Researcher: A glutamate on one of the target's helices sits within reach of both the framework and CDR3 of our nanobody. The target is a YlxR domain-containing protein from Chloroflexota.

Target sequence: MMSPKHIPLRTCVQCRQVKPKRELVRVVRSPQGTVEVDERGKAAGRGAYLCRNRVCWERALAGDRLGHALEIKISATDRERLAEYSCRFPAVEQEPADREKGERAAALAES

Starting nanobody: DVQLQASGGGSVQAGGSLRLSCVASQNTFGRILVGWYRQVPGSQRERVALILGSYTEYAGSVEGRFTISRDNAKNSIYLQMNNLKPEDSAVYYCRAIGSRSYWGQGTQVTVSS

A model of the two together, with the target as the first chain:
């Protein structure tokens, strides 16, 4: 594989997409056992990566993949902090539901 | 953006039950971390229960007695509080963690011996 520039890639633990590292957020289990955001990517400890979008964070915080990857049960306090952090990310673009709703309205109008 | 309204507080004797309700202005509870918190004057607000999807979490002092639940059709979350103790007396708040933290107004729970 040719890599004309060194662009480190990582996999989002939730959606499994491979992206440039800078497009992901590293979440780390610190040596003290806290789970926290590692903004700079330099914190010591076991890490996992999440996309910079709300859907991946919502699913990660409701499910088990993040805790499994970090080999820890994420505490309620850490889960609250991570949920607050995730609010900075936009919701993903509107889903096909907007298109489906428009198509449904048009179908009703034709009837 | 989310407006929260909490209700259902009141006075009850020890061993009794109450059900708190929190209604959101939008159908958002199924997608964000939400919960109930309580505060006694002079103390820090403490977490009582959280819910997000199938995830639930309870403070140890209320586990087995309190149940958090969600009704997405009514844009509501609930706290069923059974076997109440005087130590449960507090102002109870609902909270939603969306684009920022949203808090409901408090509802007073008073448990007498």

Modeller: That is target E80. Every structure and binding effect here is a prediction, with no binder made or measured. Numbering runs sequentially along each chain, without an antibody scheme.

Binder Y37 hydrogen-bonds to E80, R47 forms a salt bridge with it, and R95 bridges both E80 and target E84. Binder L33 and I97 cover target A83, while L52 and Y55 in CDR2 lie around target A62. Each step is compared with the baseline, the best design so far.

Researcher: What do L33I and Y55R do?

Modeller: They rank far worse, with no reliable placement of the binder. L33 lay against target E80 and A83, and Y55 contacted A62 and hydrogen-bonded to R79. An arginine facing R79 may be repelled, though the reshaped side chain at 33 could also matter.

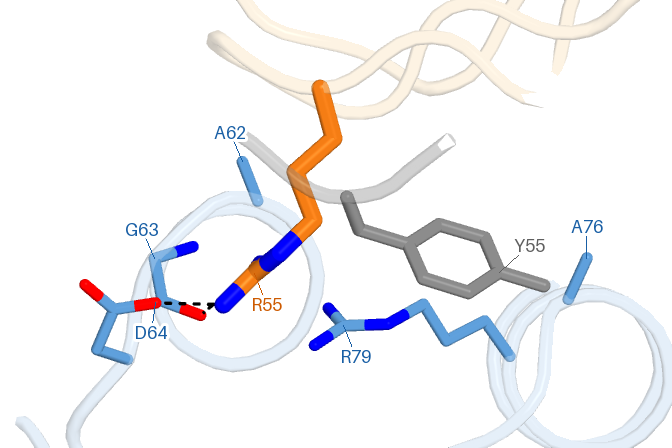
Y55R near target A62, A76 and R79, with the old side chain gray, the new one orange and target residues blue. Throughout, dashed lines are the polar contacts of just the one model drawn; the description keeps to bonds found in a majority of the models.

Researcher: And L52R with Y55D?

Modeller: This is a far poorer predicted binder, and its position is uncertain. Aspartate might seem to suit target R79, but the pair replaces both the tyrosine ring and a leucine resting on target L61 and A62. That greasy patch probably tolerates charges badly.

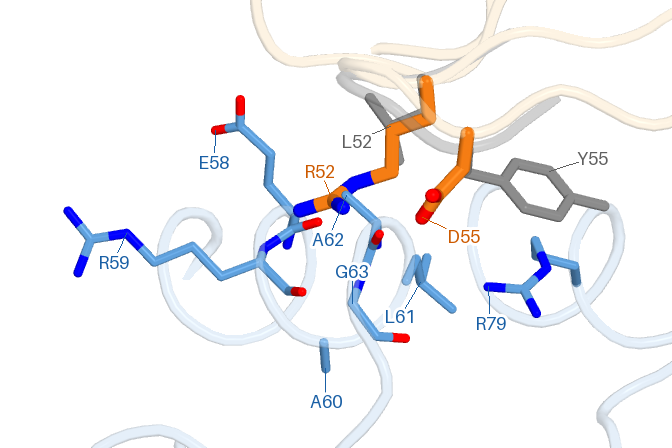
L52R and Y55D, laid onto the earlier pose, near target L61, A62 and R79.

Researcher: What about S99A and R100Y in CDR3?

Modeller: Predicted affinity decreases sharply. Binder 99 trades a faint contact with target C87 for one with R54, and 100 has no lasting contact either way. The binder shifts and Y55 loses its hydrogen bond to target R79. Removing a positive charge near an acidic surface may contribute.

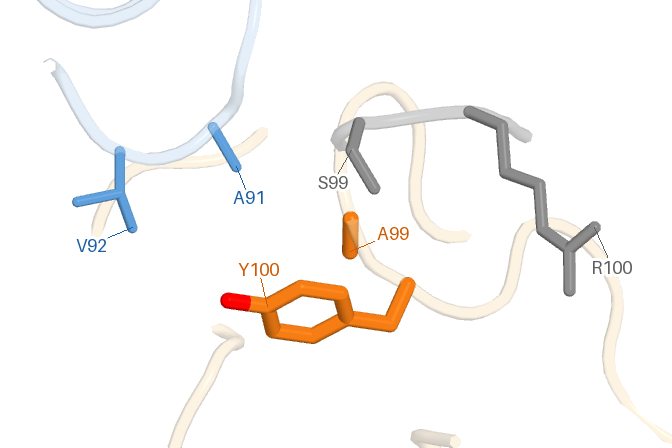
S99A and R100Y near target A91 and V92, with the old binder laid onto the new pose.

Researcher: Suppose the edits are R95Y and I97R.

Modeller: They are predicted to impair binding severely, leaving no dependable complex. Tyrosine cannot replace the salt bridges from R95 to target E80 and E84. The new arginine apparently fails to compensate from where isoleucine covered those glutamates and A83.

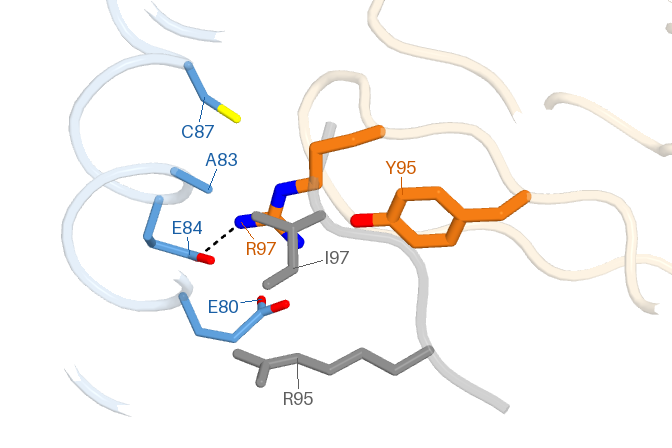
I97R and R95Y beside target E80, A83, E84 and C87.

Researcher: How do G30T, L33Y and S99I fare?

Modeller: Far worse in the ranking, with the binding arrangement unresolved. G30 had no persistent contact and S99 only grazed target C87. L33 sat against target E80 and A83, where tyrosine may be too bulky, but its effect is not isolated.

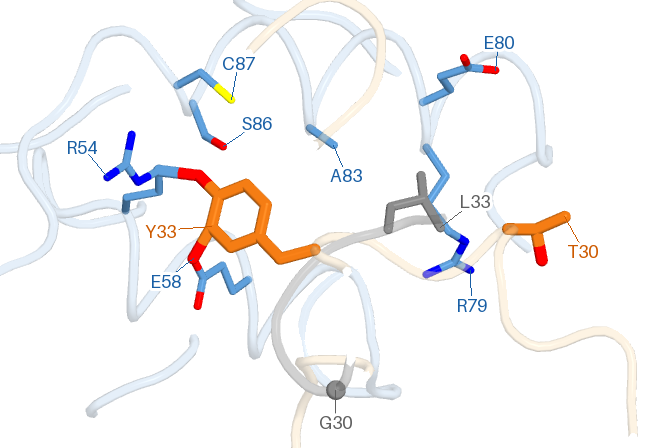
L33Y and G30T with target E58, R79, E80 and A83.

Researcher: Next come G98A and S101F.

Modeller: The result is a poorer predicted binder, sitting somewhat differently. A98 brushes target R54 as well as C87, while F101 loses serine's light contact with target E84. Such marginal contacts hardly explain the drop.

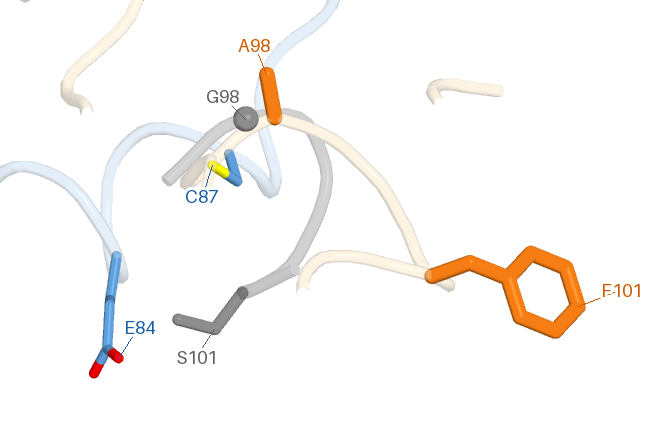
G98A and S101F near target E84 and C87.

Researcher: And R31F, G53T and G98T together?

Modeller: Predicted affinity is about unchanged, so the baseline stays. F31 makes less contact with target E58 than arginine did, but T53 gains a hydrogen bond to it, and T98 skims target R54 and C87. The binder shifts, bringing its I32 against R54 and E58. Gains and losses may cancel.

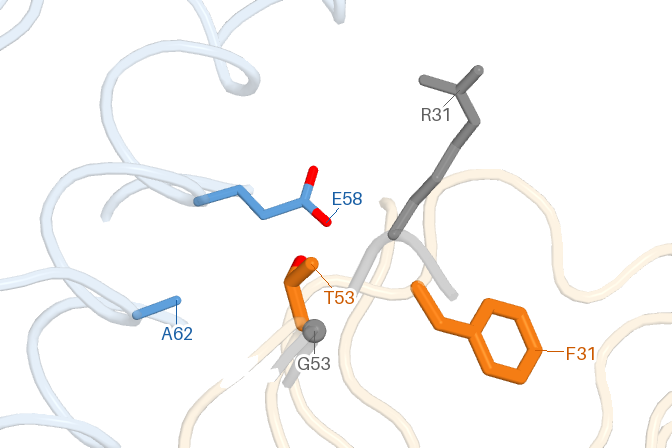
R31F and G53T near target E58 and A62, with the old binder laid onto the new pose.

Researcher: What happens with R31D, Y55V and R95Y?

Modeller: The design ranks far worse and has no trustworthy fit. Aspartate brings a like charge toward target E58, valine lacks the ring and hydroxyl that met R79, and the salt bridges to E80 and E84 are removed. Any of these could be responsible.

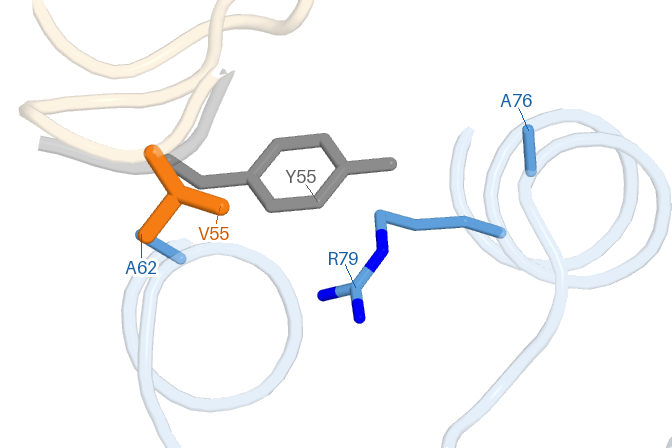
Y55V, laid onto the earlier pose, near target A62, A76 and R79.

Researcher: How about S54T and S99K?

Modeller: Predicted affinity increases, making this the new baseline. T54 grazes target A62 just as serine did, and K99 lightly reaches target E84 as well as C87. Lysine may suit the acidic surroundings, although the contacts change too little to say.

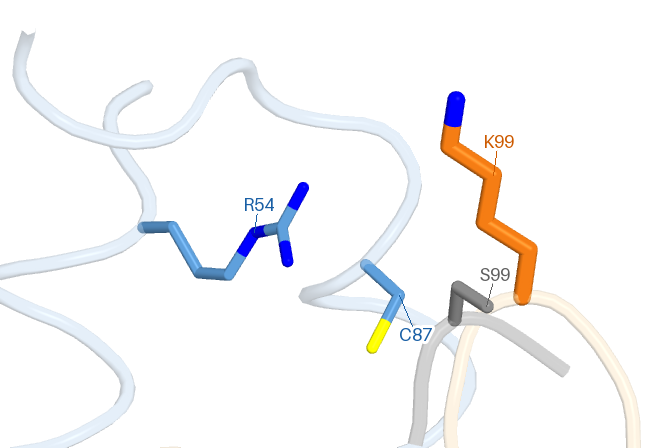
S99K near target R54 and C87.

Researcher: From there, Y55F and K99R?

Modeller: They rank worse. F55 still rests on target A62 and R79 but lacks the hydroxyl for the hydrogen bond, and R99 loses lysine's faint contacts. As the binder shifts, its L52 and I97 gain contacts, but L33 leaves target E80 and A83, and R47 loses its hydrogen bond to T77.

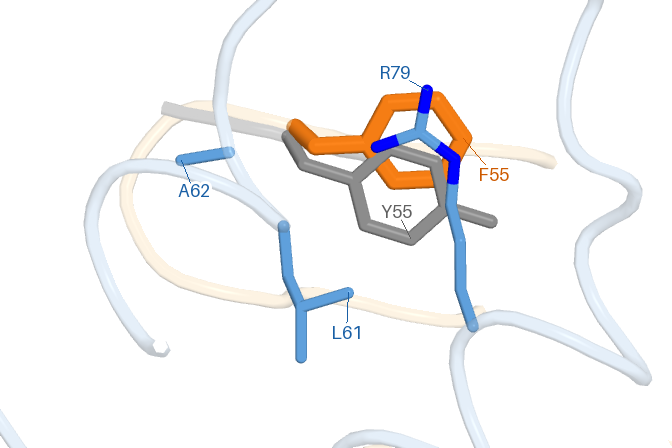
Y55F near target L61, A62 and R79, with the old binder laid onto the new pose.

Researcher: What of Y55W, E57D and G98N?

Modeller: The combination is predicted to impair binding. W55 keeps target A62 and R79 and adds A76, but loses the hydrogen bond. D57 stays against A76, and N98 skims target R54 and C87. Binder I97 comes off target E80, which might be part of the cost.

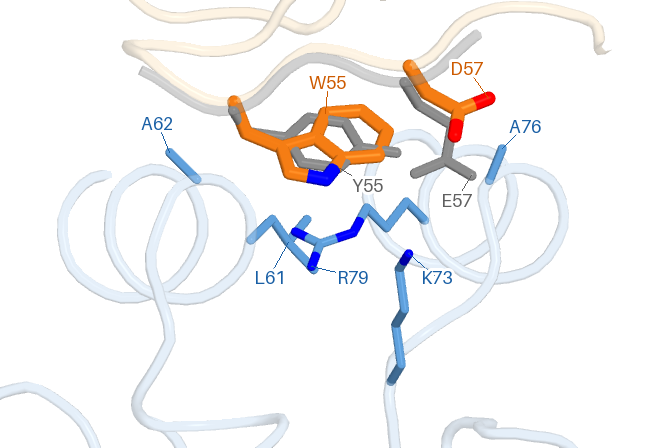
Y55W and E57D near target A62, A76 and R79.

Researcher: And R31W with G53A?

Modeller: Predicted affinity decreases. W31 only brushes target E58, and A53 just reaches A62. The binder moves, gaining contacts through I32 and Y37, while L33 leaves target A83, R47 has less contact with E80, and Y55 loses its hydrogen bond to R79.

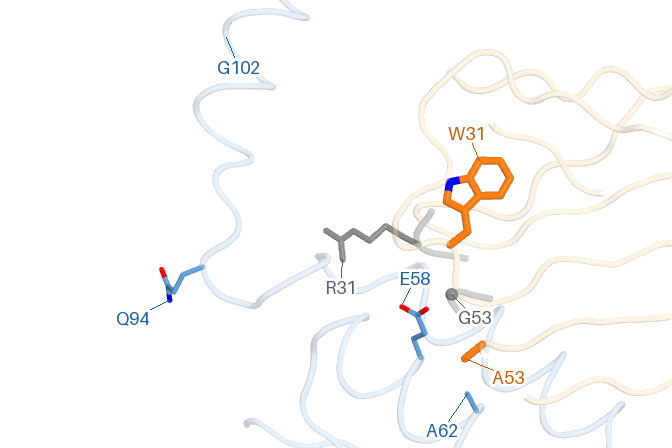
R31W and G53A near target E58 and A62.

Researcher: What do G30R and Y55W give?

Modeller: A better predicted binder, which becomes the baseline. R30 comes just within reach of target E93, where glycine had no regular partner. W55 lies on target A62 and R79 without tyrosine's hydrogen bond, so a broad ring may be enough. Tryptophan has now appeared in both a loss and a gain, so the accompanying edits matter.

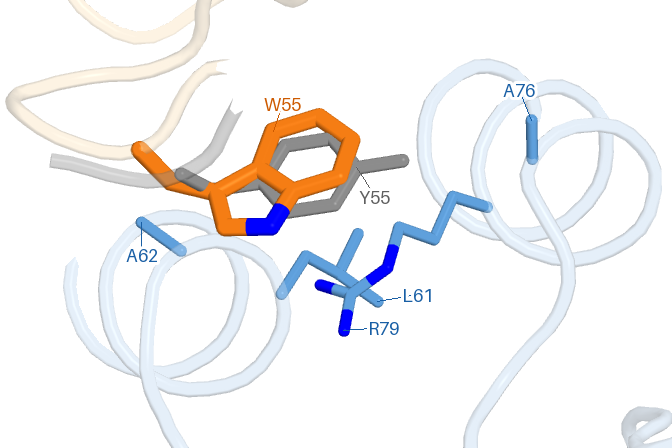
Y55W beside target L61, A62, A76 and R79.

Researcher: Then L52I, E57D and K99S?

Modeller: These rank better and are carried forward. I52 keeps target L61 and A62 and exchanges E58 for R79. D57 sits more closely against target A76, which W55 now reaches too. Restoring serine at 99 loosens the contact with target C87, and binder R31 loses the salt bridge it had formed with E58. A closer CDR2 fit may outweigh those losses.

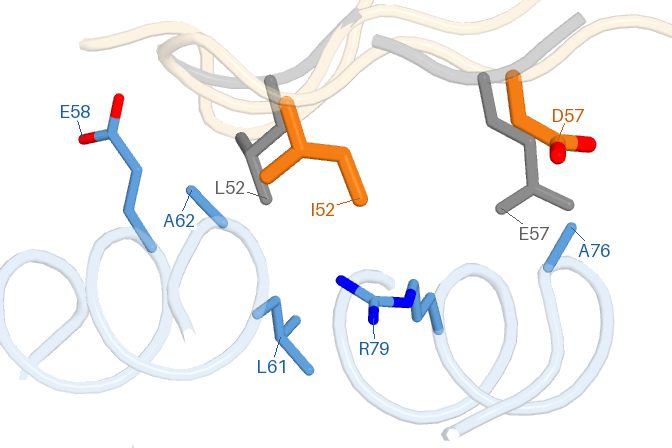
L52I and E57D among target E58, L61, A62, A76 and R79.

Researcher: How do F29S and I32E compare?

Modeller: They are predicted to improve binding, and the baseline takes both. S29 grazes target E58, whereas phenylalanine had no stable contact, and E32 gives up most of isoleucine's contact with R54 and E58. The benefit may be indirect, since binder R31 now rests on target V55 and regains its salt bridge to E58. Binder L33, I52 and W55 lose some contact.

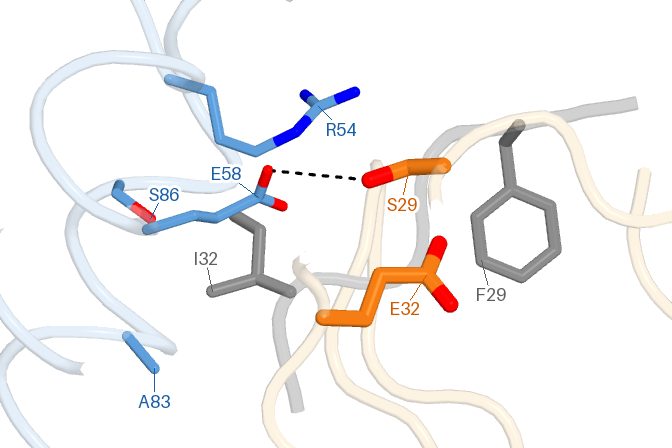
I32E and F29S near target R54 and E58.

Researcher: What about S29Y and W55I?

Modeller: Predicted affinity decreases steeply. Y29 loses touch with target E58. Where tryptophan covered target A76 and R79, isoleucine only skims L61, A62 and R79. Binder R47 and L50 also lose contact surface on target E80, so the large ring may help seat the wider interface.

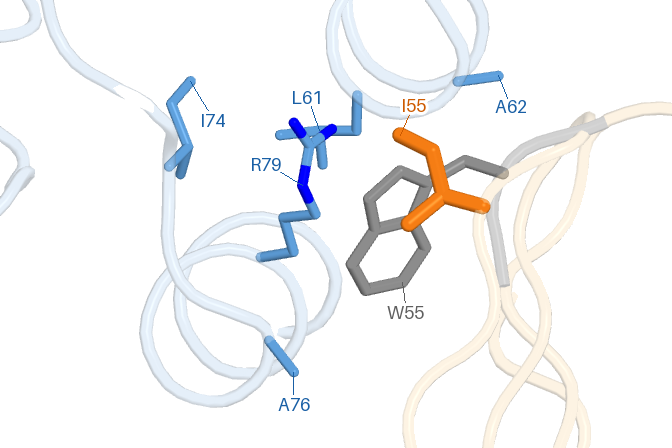
W55I near target L61, A62, A76 and R79.

Researcher: And S29R with G98E?

Modeller: They rank about level, leaving the baseline in place. R29 contacts target A91 and forms a salt bridge with E58, but approaches the like-charged R54, and binder R31 loses its own bridge to E58. One bridge seems simply to replace another. E98 keeps glycine's backbone hydrogen bond to target R54.

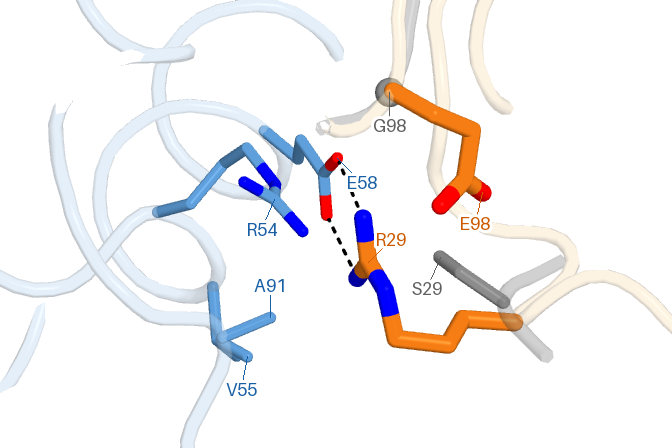
S29R and G98E near target R54, V55, E58 and A91.

Researcher: What do R31H and R100Y do?

Modeller: They make a far poorer predicted binder. H31 touches target E58 and R59 but lacks arginine's salt bridges to E58 and E93, while Y100, like R100, only grazes target C87. Binder R47 and I52 lose some contact too. The missing bridges are a plausible cause, but R100Y was also in an earlier large loss.

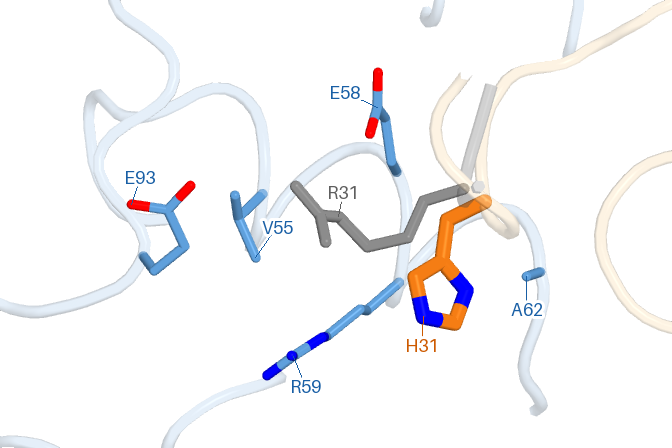
R31H near target V55, E58, R59 and E93.

Researcher: Which design is best overall?

Modeller: The one carrying F29S, G30R, I32E, L52I, S54T, Y55W and E57D. It ranks far better than the start, and its interface is predicted with confidence.

Final sequence: DVQLQASGGGSVQAGGSLRLSCVASQNTSRRELVGWYRQVPGSQRERVALIIGTWTDYAGSVEGRFTISRDNAKNSIYLQMNNLKPEDSAVYYCRAIGSRSYWGQGTQVTVSS

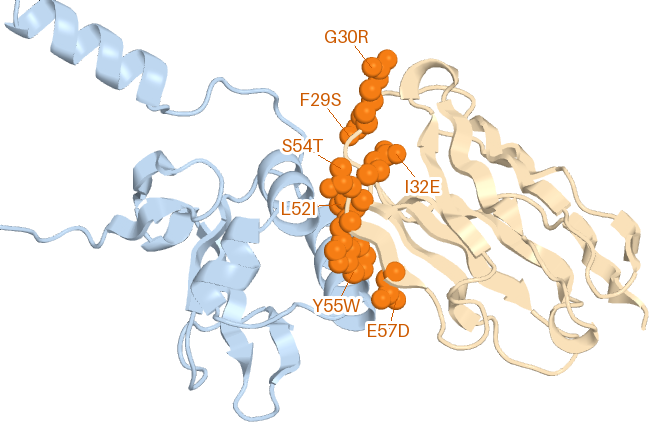
The final complex, with the target pale blue, the binder pale orange and side chains that differ from the start as orange spheres.

Researcher: So what does this target want from a binder?

Modeller: The predictions favor positive charge facing its glutamates. Binder R47 and R95 pair with target E80, supported by a hydrogen bond from Y37, and R95 also reaches E84. Binder R31 bridges target E58 and E93, although an earlier design tolerated its replacement when other contacts with E58 appeared.

Around those charges, they favor aliphatic side chains: binder L33 and I97 over target A83, L50 against A76, and I52 on L61 and A62. Binder 55 suits a large aromatic, tyrosine or tryptophan, beside target R79, with D57 next to A76. Position 98 meets target R54 through its backbone and tolerates some variation.

The predictions argue against charged or smaller aliphatic residues at 55, charge at 52, bulk at 33, and replacing R95 or R100 with tyrosine. Every edit came with others, so these are patterns across combinations, and no single residue's contribution is established.